# An antibody Fv against a bacterial KTSC domain

The target was a bacterial KTSC domain-containing protein, possibly one domain of a longer chain. Its site combined a stretch of strand, the adjoining loop and one face of a helix, with acidic residues scattered among nonpolar ones.

Target sequence: MPHVESSMMTAVCYDAALRELEITFATGRVYVYGDVPAEIYAALLAAPSKGEYFNAAIRDAFPTRRTR

Starting Fv: VH: QVQLVQSGAEVKKPGSSVKVSCKASGYTFTNLRISWVRQAPGQGLEWIGGIVPSNGKTNYNAKFQGRVTITVDKSTTTAYMELSSLRSEDTAVYFCARWLRLGNVIAMAVWGQGTTVTVSS VL: DIQMTQSPSSLSASVGDRVTITCKASQSIYFLLAWYQQKPGKAPKFLIYAADNLDSGVPDRFSGSGSGTDFTLTISSLQPEDFATYFCQQNVNLPFTFGQGTKLEIK

Predicted structure:
């Protein structure tokens, strides 16, 4: 799985030690979601529609900061 | 390309401390963790802890909490691991490892050559 | 802690053999498993990430499979340079734990 296959996201990166999920969007903006369980990261990568999964399970569900 | 070069072998007495260095070189800097892993003679690998260089955040294996301190000097791109109150059971090769991004996952992909620490009287 | 158990502990094989090494996690680690190769006196060499992805430069005779709790490393046609100890490692929860290793020896 070298790339996220959603037109909304171009990259995903997860650090299990920090429990931080980093998502790069098609706009080039980068957000970091805190307190994300590994389960959520695994489910995002496995989702048939990563955009739908993001909107259902991640958007507004975790502490969020923009880094780019 | 990232390379990790560690300090040389150490012989220590019980009760003392050791500080091992791990100099990172290469053209890619990331916010990703540098970790320390040890291997006692004839034994497996044991994760000790790690540090995120950009913010200094550390995580430690509870087994070593209170005896280990991991630091980084960003100006020299060098990580350090200090282990105190040494016992003979701490005799091991100590490796540093850098996490790299590989597609949408991260992994301990680059390892230093190892530093042998021998604790004996 | 997530315990990683490898089978077998050691294995004797000949050049050209197909070998299979297994790794079992005490709880689901999803696909977040890495494999390493280690030769005596050397640092571990990174082989496989995310259960089934080969690192750049790793020969295609190596493959990984599995998810959840049960994982497999396969070498399809063993070469002289493949005699080493192999470790699995989970990247899900602290502390990041390794399997106890599988020593692959020449017959």

HC and LC mark the binder's heavy and light chains, each numbered sequentially, and residues without a chain label belong to the target. Every structure and every verdict on binding here came from computation, not from experiment.

In the starting model, HC R33 and HC R101 formed salt bridges with D15 and E22, respectively, while HC N104 reached between strand and helix. LC Y30, LC F31 and LC L32 covered the helix, and LC L94 and LC F96 met the loop around A17.

## The acidic strands and the helix face

Trial 1 replaced HC R with N at position 33 and HC R with W at position 101, and the modelled interface deteriorated sharply. The arginines had paired with D15 and E22, and HC R101 had also touched C13 and hydrogen-bonded to the V12 backbone. Neutral side chains could not keep those salt bridges, a plausible cause, although no reliable pose emerged.

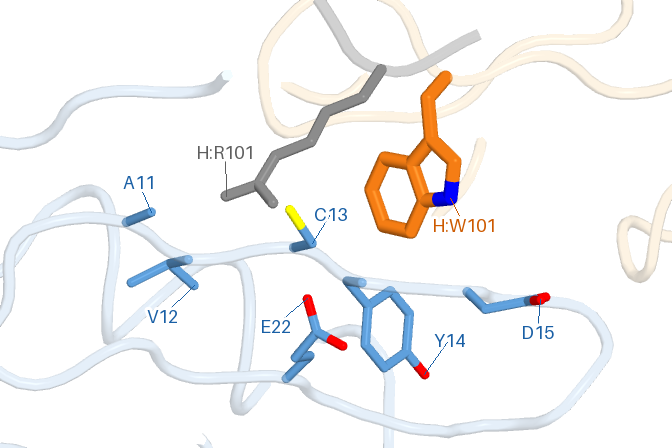
HC R to W at position 101, with the old side chain gray, the new one orange, and target residues including V12, C13, D15 and E22 blue. Only one of the repeated predictions is pictured each time, with dashes for its possible hydrogen bonds; the description keeps to bonds found in a majority of the models.

Trial 2 combined HC G to N at position 103 with LC V to Y at position 92, and the modelled interface again deteriorated badly. The glycine had only grazed V12, and the valine A16 and A38. Larger residues may have crowded these margins, but the complex was too uncertain to tell.

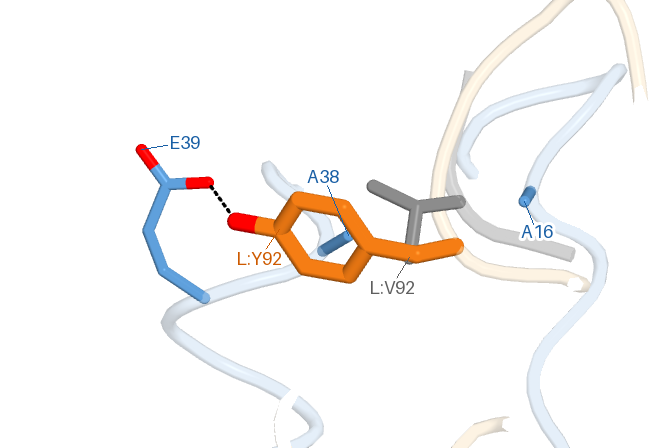
LC V to Y at position 92, beside A16, A38 and E39.

In trial 3, HC V to I at position 52 and LC F to R at position 31 made the modelled interface deteriorate. HC V52 had merely brushed L18, whereas LC F31 had rested against Y41, A42 and L45. A charge probably suited that nonpolar patch poorly, though the new contacts were unresolved and neither replacement was tested alone.

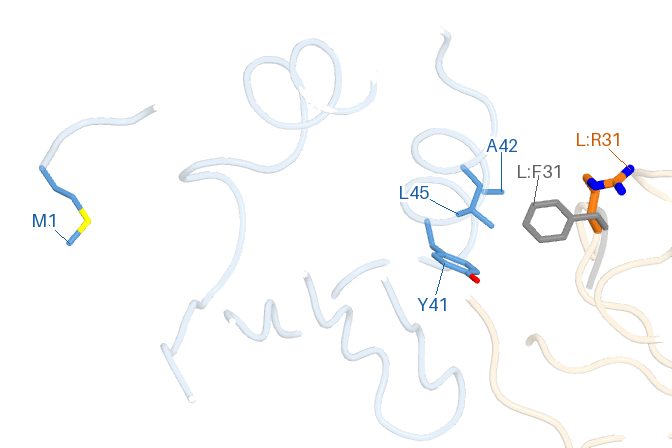
LC F to R at position 31, with M1, Y41, A42 and L45.

Trial 4, HC K to I at position 57 with HC G to A at position 103, brought a large deterioration in the modelled interface. The lysine had lain against L18, and the glycine had skimmed V12. Without a dependable pose, the lost charge and a stiffer CDR-H3 both remained possible explanations.

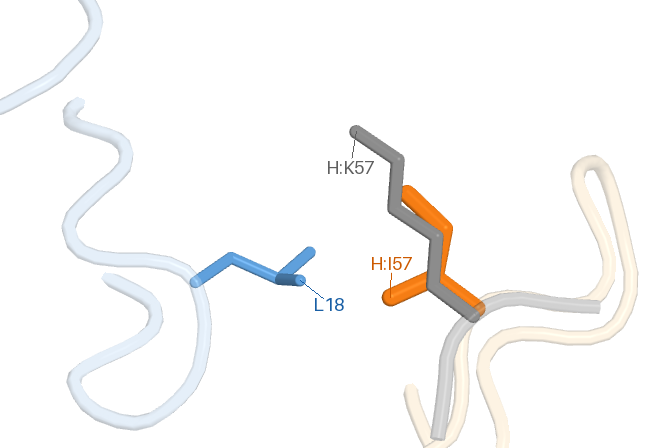
HC K to I at position 57, next to L18.

Trial 5 introduced HC V to Y at position 105 and LC Y to R at position 30, and the modelled interface deteriorated greatly. The valine had scarcely reached Y41, but LC Y30 had spread across A38, E39 and A42. Arginine might have been expected to suit E39, yet the variant found no convincing placement. Lost aromatic packing or added bulk in CDR-H3 could have been responsible.

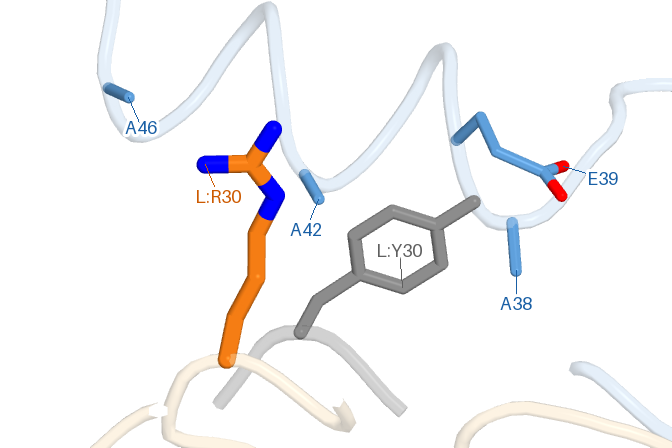
LC Y to R at position 30, with A38, E39, A42 and A46.

## CDR-H3 between strand and helix

With HC G to W at position 103 and HC N to L at position 104, trial 6 saw the modelled interface deteriorate severely. Unlike the lightly engaged glycine, HC N104 had contacted V12 and L45 and made hydrogen bonds to the V12 backbone and, through its own backbone, to Y41. Leucine could offer no side-chain hydrogen bond, and tryptophan may have strained the loop, but their positions were unreliable.

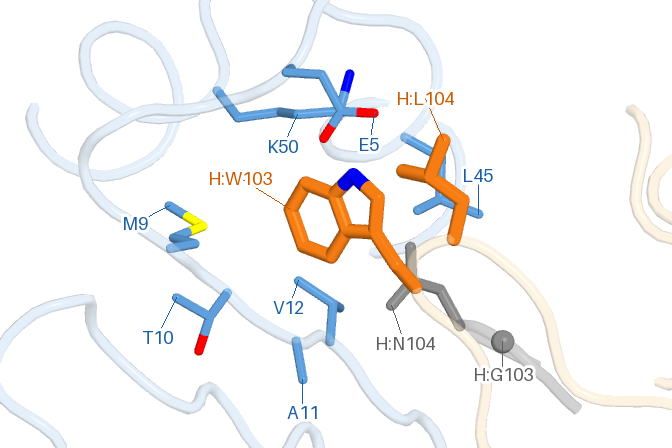
HC N to L at position 104 and HC G to W at position 103, with target residues including T10, A11, V12 and L45.

Trial 7 paired HC N to L at position 104 with LC Y to K at position 30, and the modelled interface deteriorated steeply. The amide that had bonded to the strand and the ring that had covered the helix disappeared together. Either loss might explain why no clear pose formed.

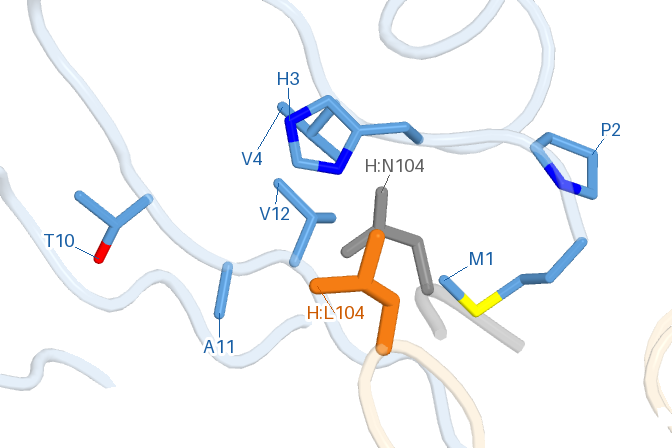
HC N to L at position 104, with M1 through V4 and T10 through V12.

Trial 8 made a single replacement, HC W to H at position 99, and the modelled interface deteriorated. The tryptophan had made no persistent target contact and the variant could not be placed with confidence, so contacts did not explain the result. The starting design remained the current lead.

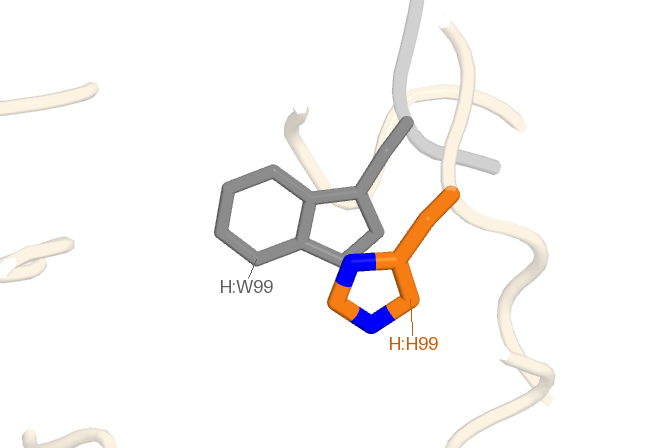
HC W to H at position 99, with no target residue close enough to draw.

## CDR-H2 and the target loop

In trial 9, HC N to S at position 55 improved the modelled interface, and the serine was carried into the current lead. Neither residue touched the target consistently, so any effect was presumably indirect, perhaps through the shape of CDR-H2.

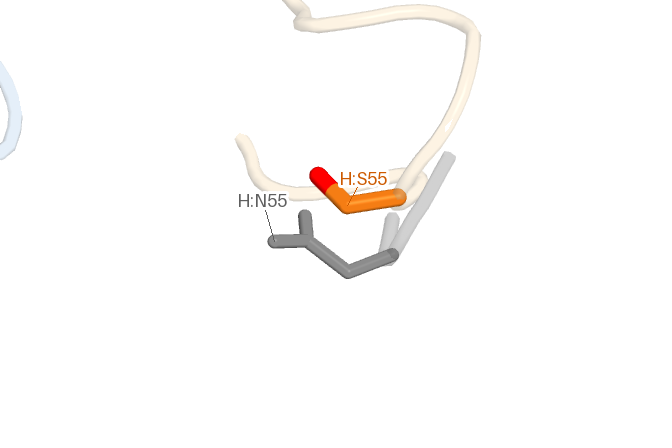
HC N to S at position 55, with no target residue within drawing range.

Trial 10 added HC N to I at position 59 and HC N to F at position 104, whereupon the modelled interface deteriorated heavily. These asparagines had hydrogen-bonded to the backbone of A17 and V12, respectively. No trustworthy pose remained, possibly because neither hydrophobic side chain could supply such a bond.

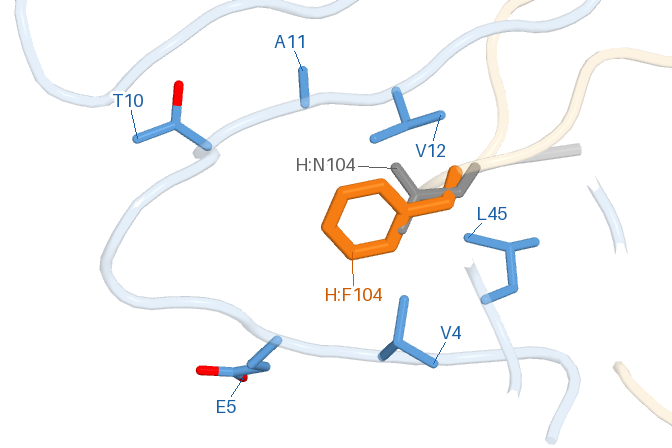
HC N to F at position 104, with target residues including V4, A11, V12 and L45.

Trial 11 tested HC N to I at position 59 alone, and the deterioration of the modelled interface was still large. The asparagine had both touched A17 and bonded to its backbone. Isoleucine lay against A17 and L18 but lost the hydrogen bond, which suggested that extra nonpolar contact was a poor exchange for a well-placed polar one.

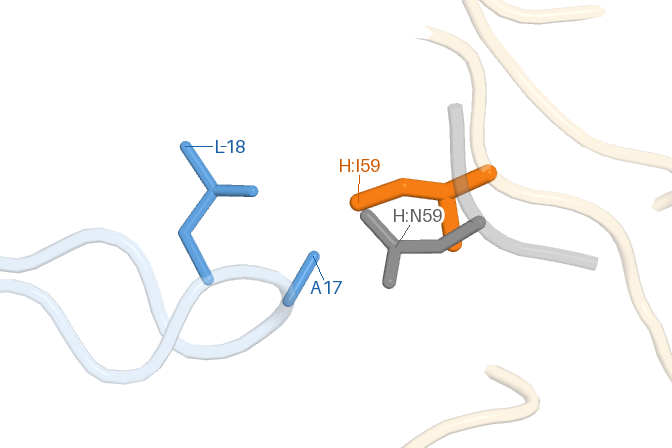
HC N to I at position 59, beside A17 and L18.

## The heavy chain along loop and strand

Trial 12 brought together HC R to Y at position 33 and HC W to H at position 99. The modelled interface improved greatly, and both entered the current lead. The salt bridge to D15 gave way to tyrosine packing against A17 and L18, while histidine lightly touched A17 where tryptophan had made no lasting contact.

Contacts also shifted elsewhere. HC N104 gained a backbone-to-backbone hydrogen bond with Y14 and a hydrogen bond to Y41, and HC I106 settled against C13. HC R101 and HC N104 lost their bonds to the V12 backbone, and HC K57 lost a salt bridge with E20. The pair seemed to reseat CDR-H3 along the strand. Histidine alone had been unfavorable in trial 8, but tyrosine was never tested alone, so it may have either outweighed the histidine or cooperated with it.

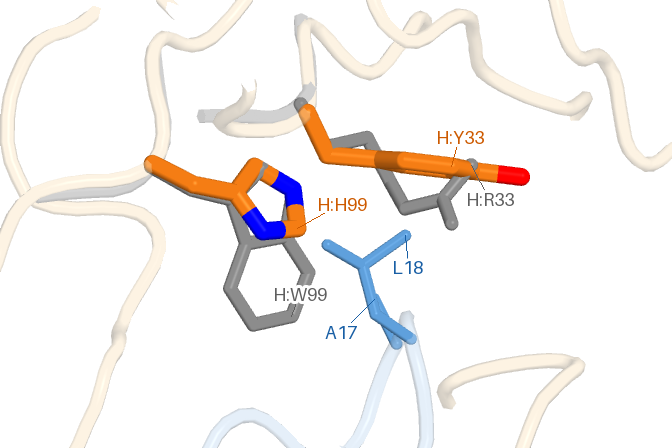
HC R to Y at position 33 and HC W to H at position 99, near A17 and L18, with the old binder laid onto the new pose.

In trial 13, HC R to S at position 101 and HC V to A at position 105 caused the modelled interface to deteriorate sharply. The arginine had leaned on C13 and paired with E22, while the valine had only skirted C13, Y14 and Y41. The lost salt bridge was an attractive explanation, but a double replacement with no settled pose could not establish it.

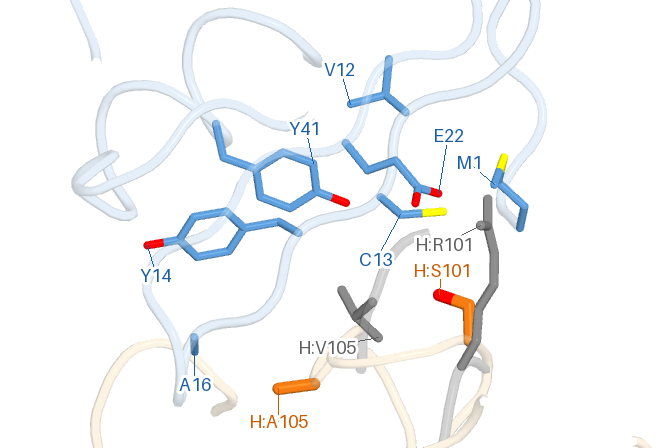
HC R to S at position 101 and HC V to A at position 105, with target residues including C13, Y14, E22 and Y41.

Trial 14, HC Y to M at position 33, left the modelled interface about level, and the current lead kept tyrosine. Methionine held A17 but not L18, and HC N104 lost a hydrogen bond to Y41. In possible compensation, LC F31 reached P2, LC N53 met M1, and LC D52 bonded to the M1 backbone. An aromatic ring therefore seemed dispensable here.

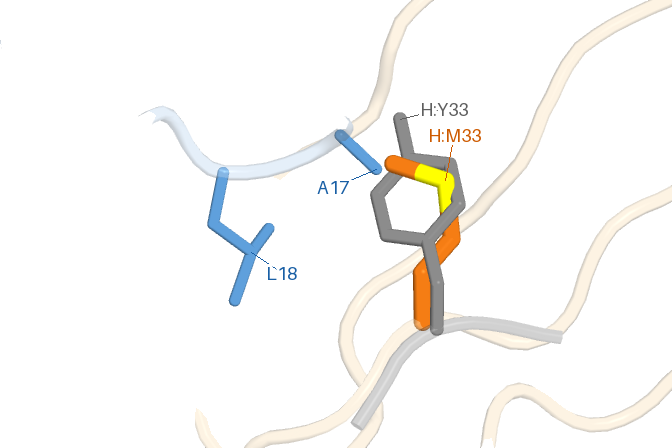
HC Y to M at position 33, beside A17 and L18.

## The rim and the light-chain loops

Trial 15 made HC L to I at position 102 and LC N to E at position 93, and the modelled interface improved, so both joined the current lead. Neither leucine nor isoleucine engaged the target steadily, and the LC residue merely traded a glancing contact with R19 for one with A16. HC R101 gained packing against M1, hinting at a small loop adjustment that could not be assigned to either replacement.

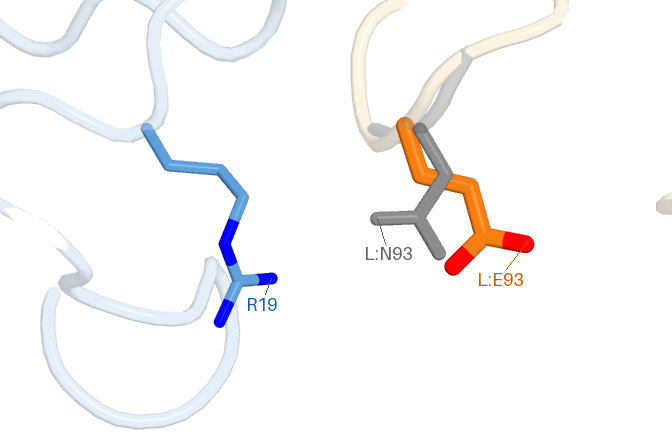
LC N to E at position 93, near R19.

After HC L to M at position 32 and LC Y to A at position 30 in trial 16, the modelled interface deteriorated. Methionine lost the leucine's faint contacts with D15 and L18, and HC R101 let go of M1. Alanine hardly reached A42, where tyrosine had covered A38, E39 and A42, so uncovering the helix probably contributed.

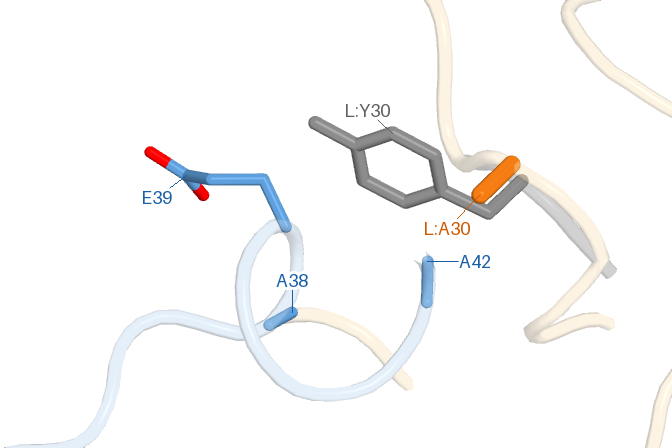
LC Y to A at position 30, with A38, E39 and A42.

## The interface as a whole

The best design was that of trial 15, whose confidently modelled interface was greatly improved over the start. It carried HC Y33, HC S55, HC H99, HC I102 and LC E93.

Final Fv: VH: QVQLVQSGAEVKKPGSSVKVSCKASGYTFTNLYISWVRQAPGQGLEWIGGIVPSSGKTNYNAKFQGRVTITVDKSTTTAYMELSSLRSEDTAVYFCARHLRIGNVIAMAVWGQGTTVTVSS VL: DIQMTQSPSSLSASVGDRVTITCKASQSIYFLLAWYQQKPGKAPKFLIYAADNLDSGVPDRFSGSGSGTDFTLTISSLQPEDFATYFCQQNVELPFTFGQGTKLEIK

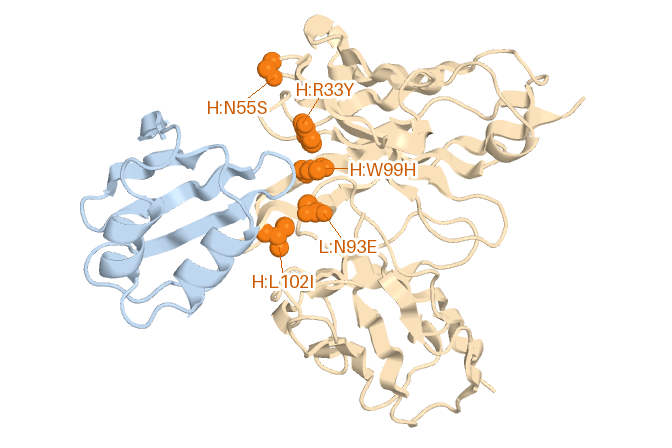
The final complex, with the target pale blue, the binder pale orange and side chains that differ from the start as orange spheres.

Along the strands, the predictions favored a positive charge at HC R101 facing E22, a small polar amide at HC N104 bonding to Y41, and nonpolar packing from HC I106 against C13 and D15, with the backbones of the latter two binder residues pairing with Y14. On the helix, they favored aromatic cover from LC Y30 and LC F31, supported by LC L32. Around A17, they favored tyrosine or methionine at HC position 33 alongside HC H99, with LC L94 and LC F96 completing the nonpolar contact.

The clearest thing to avoid was exchanging the hydrogen-bonding HC N59 for isoleucine. Enlarging HC G103, making HC N104 hydrophobic, removing the charge of HC R101 and stripping the CDR-L1 rings all went with poorer predicted binding too, although each was seen only together with a second replacement.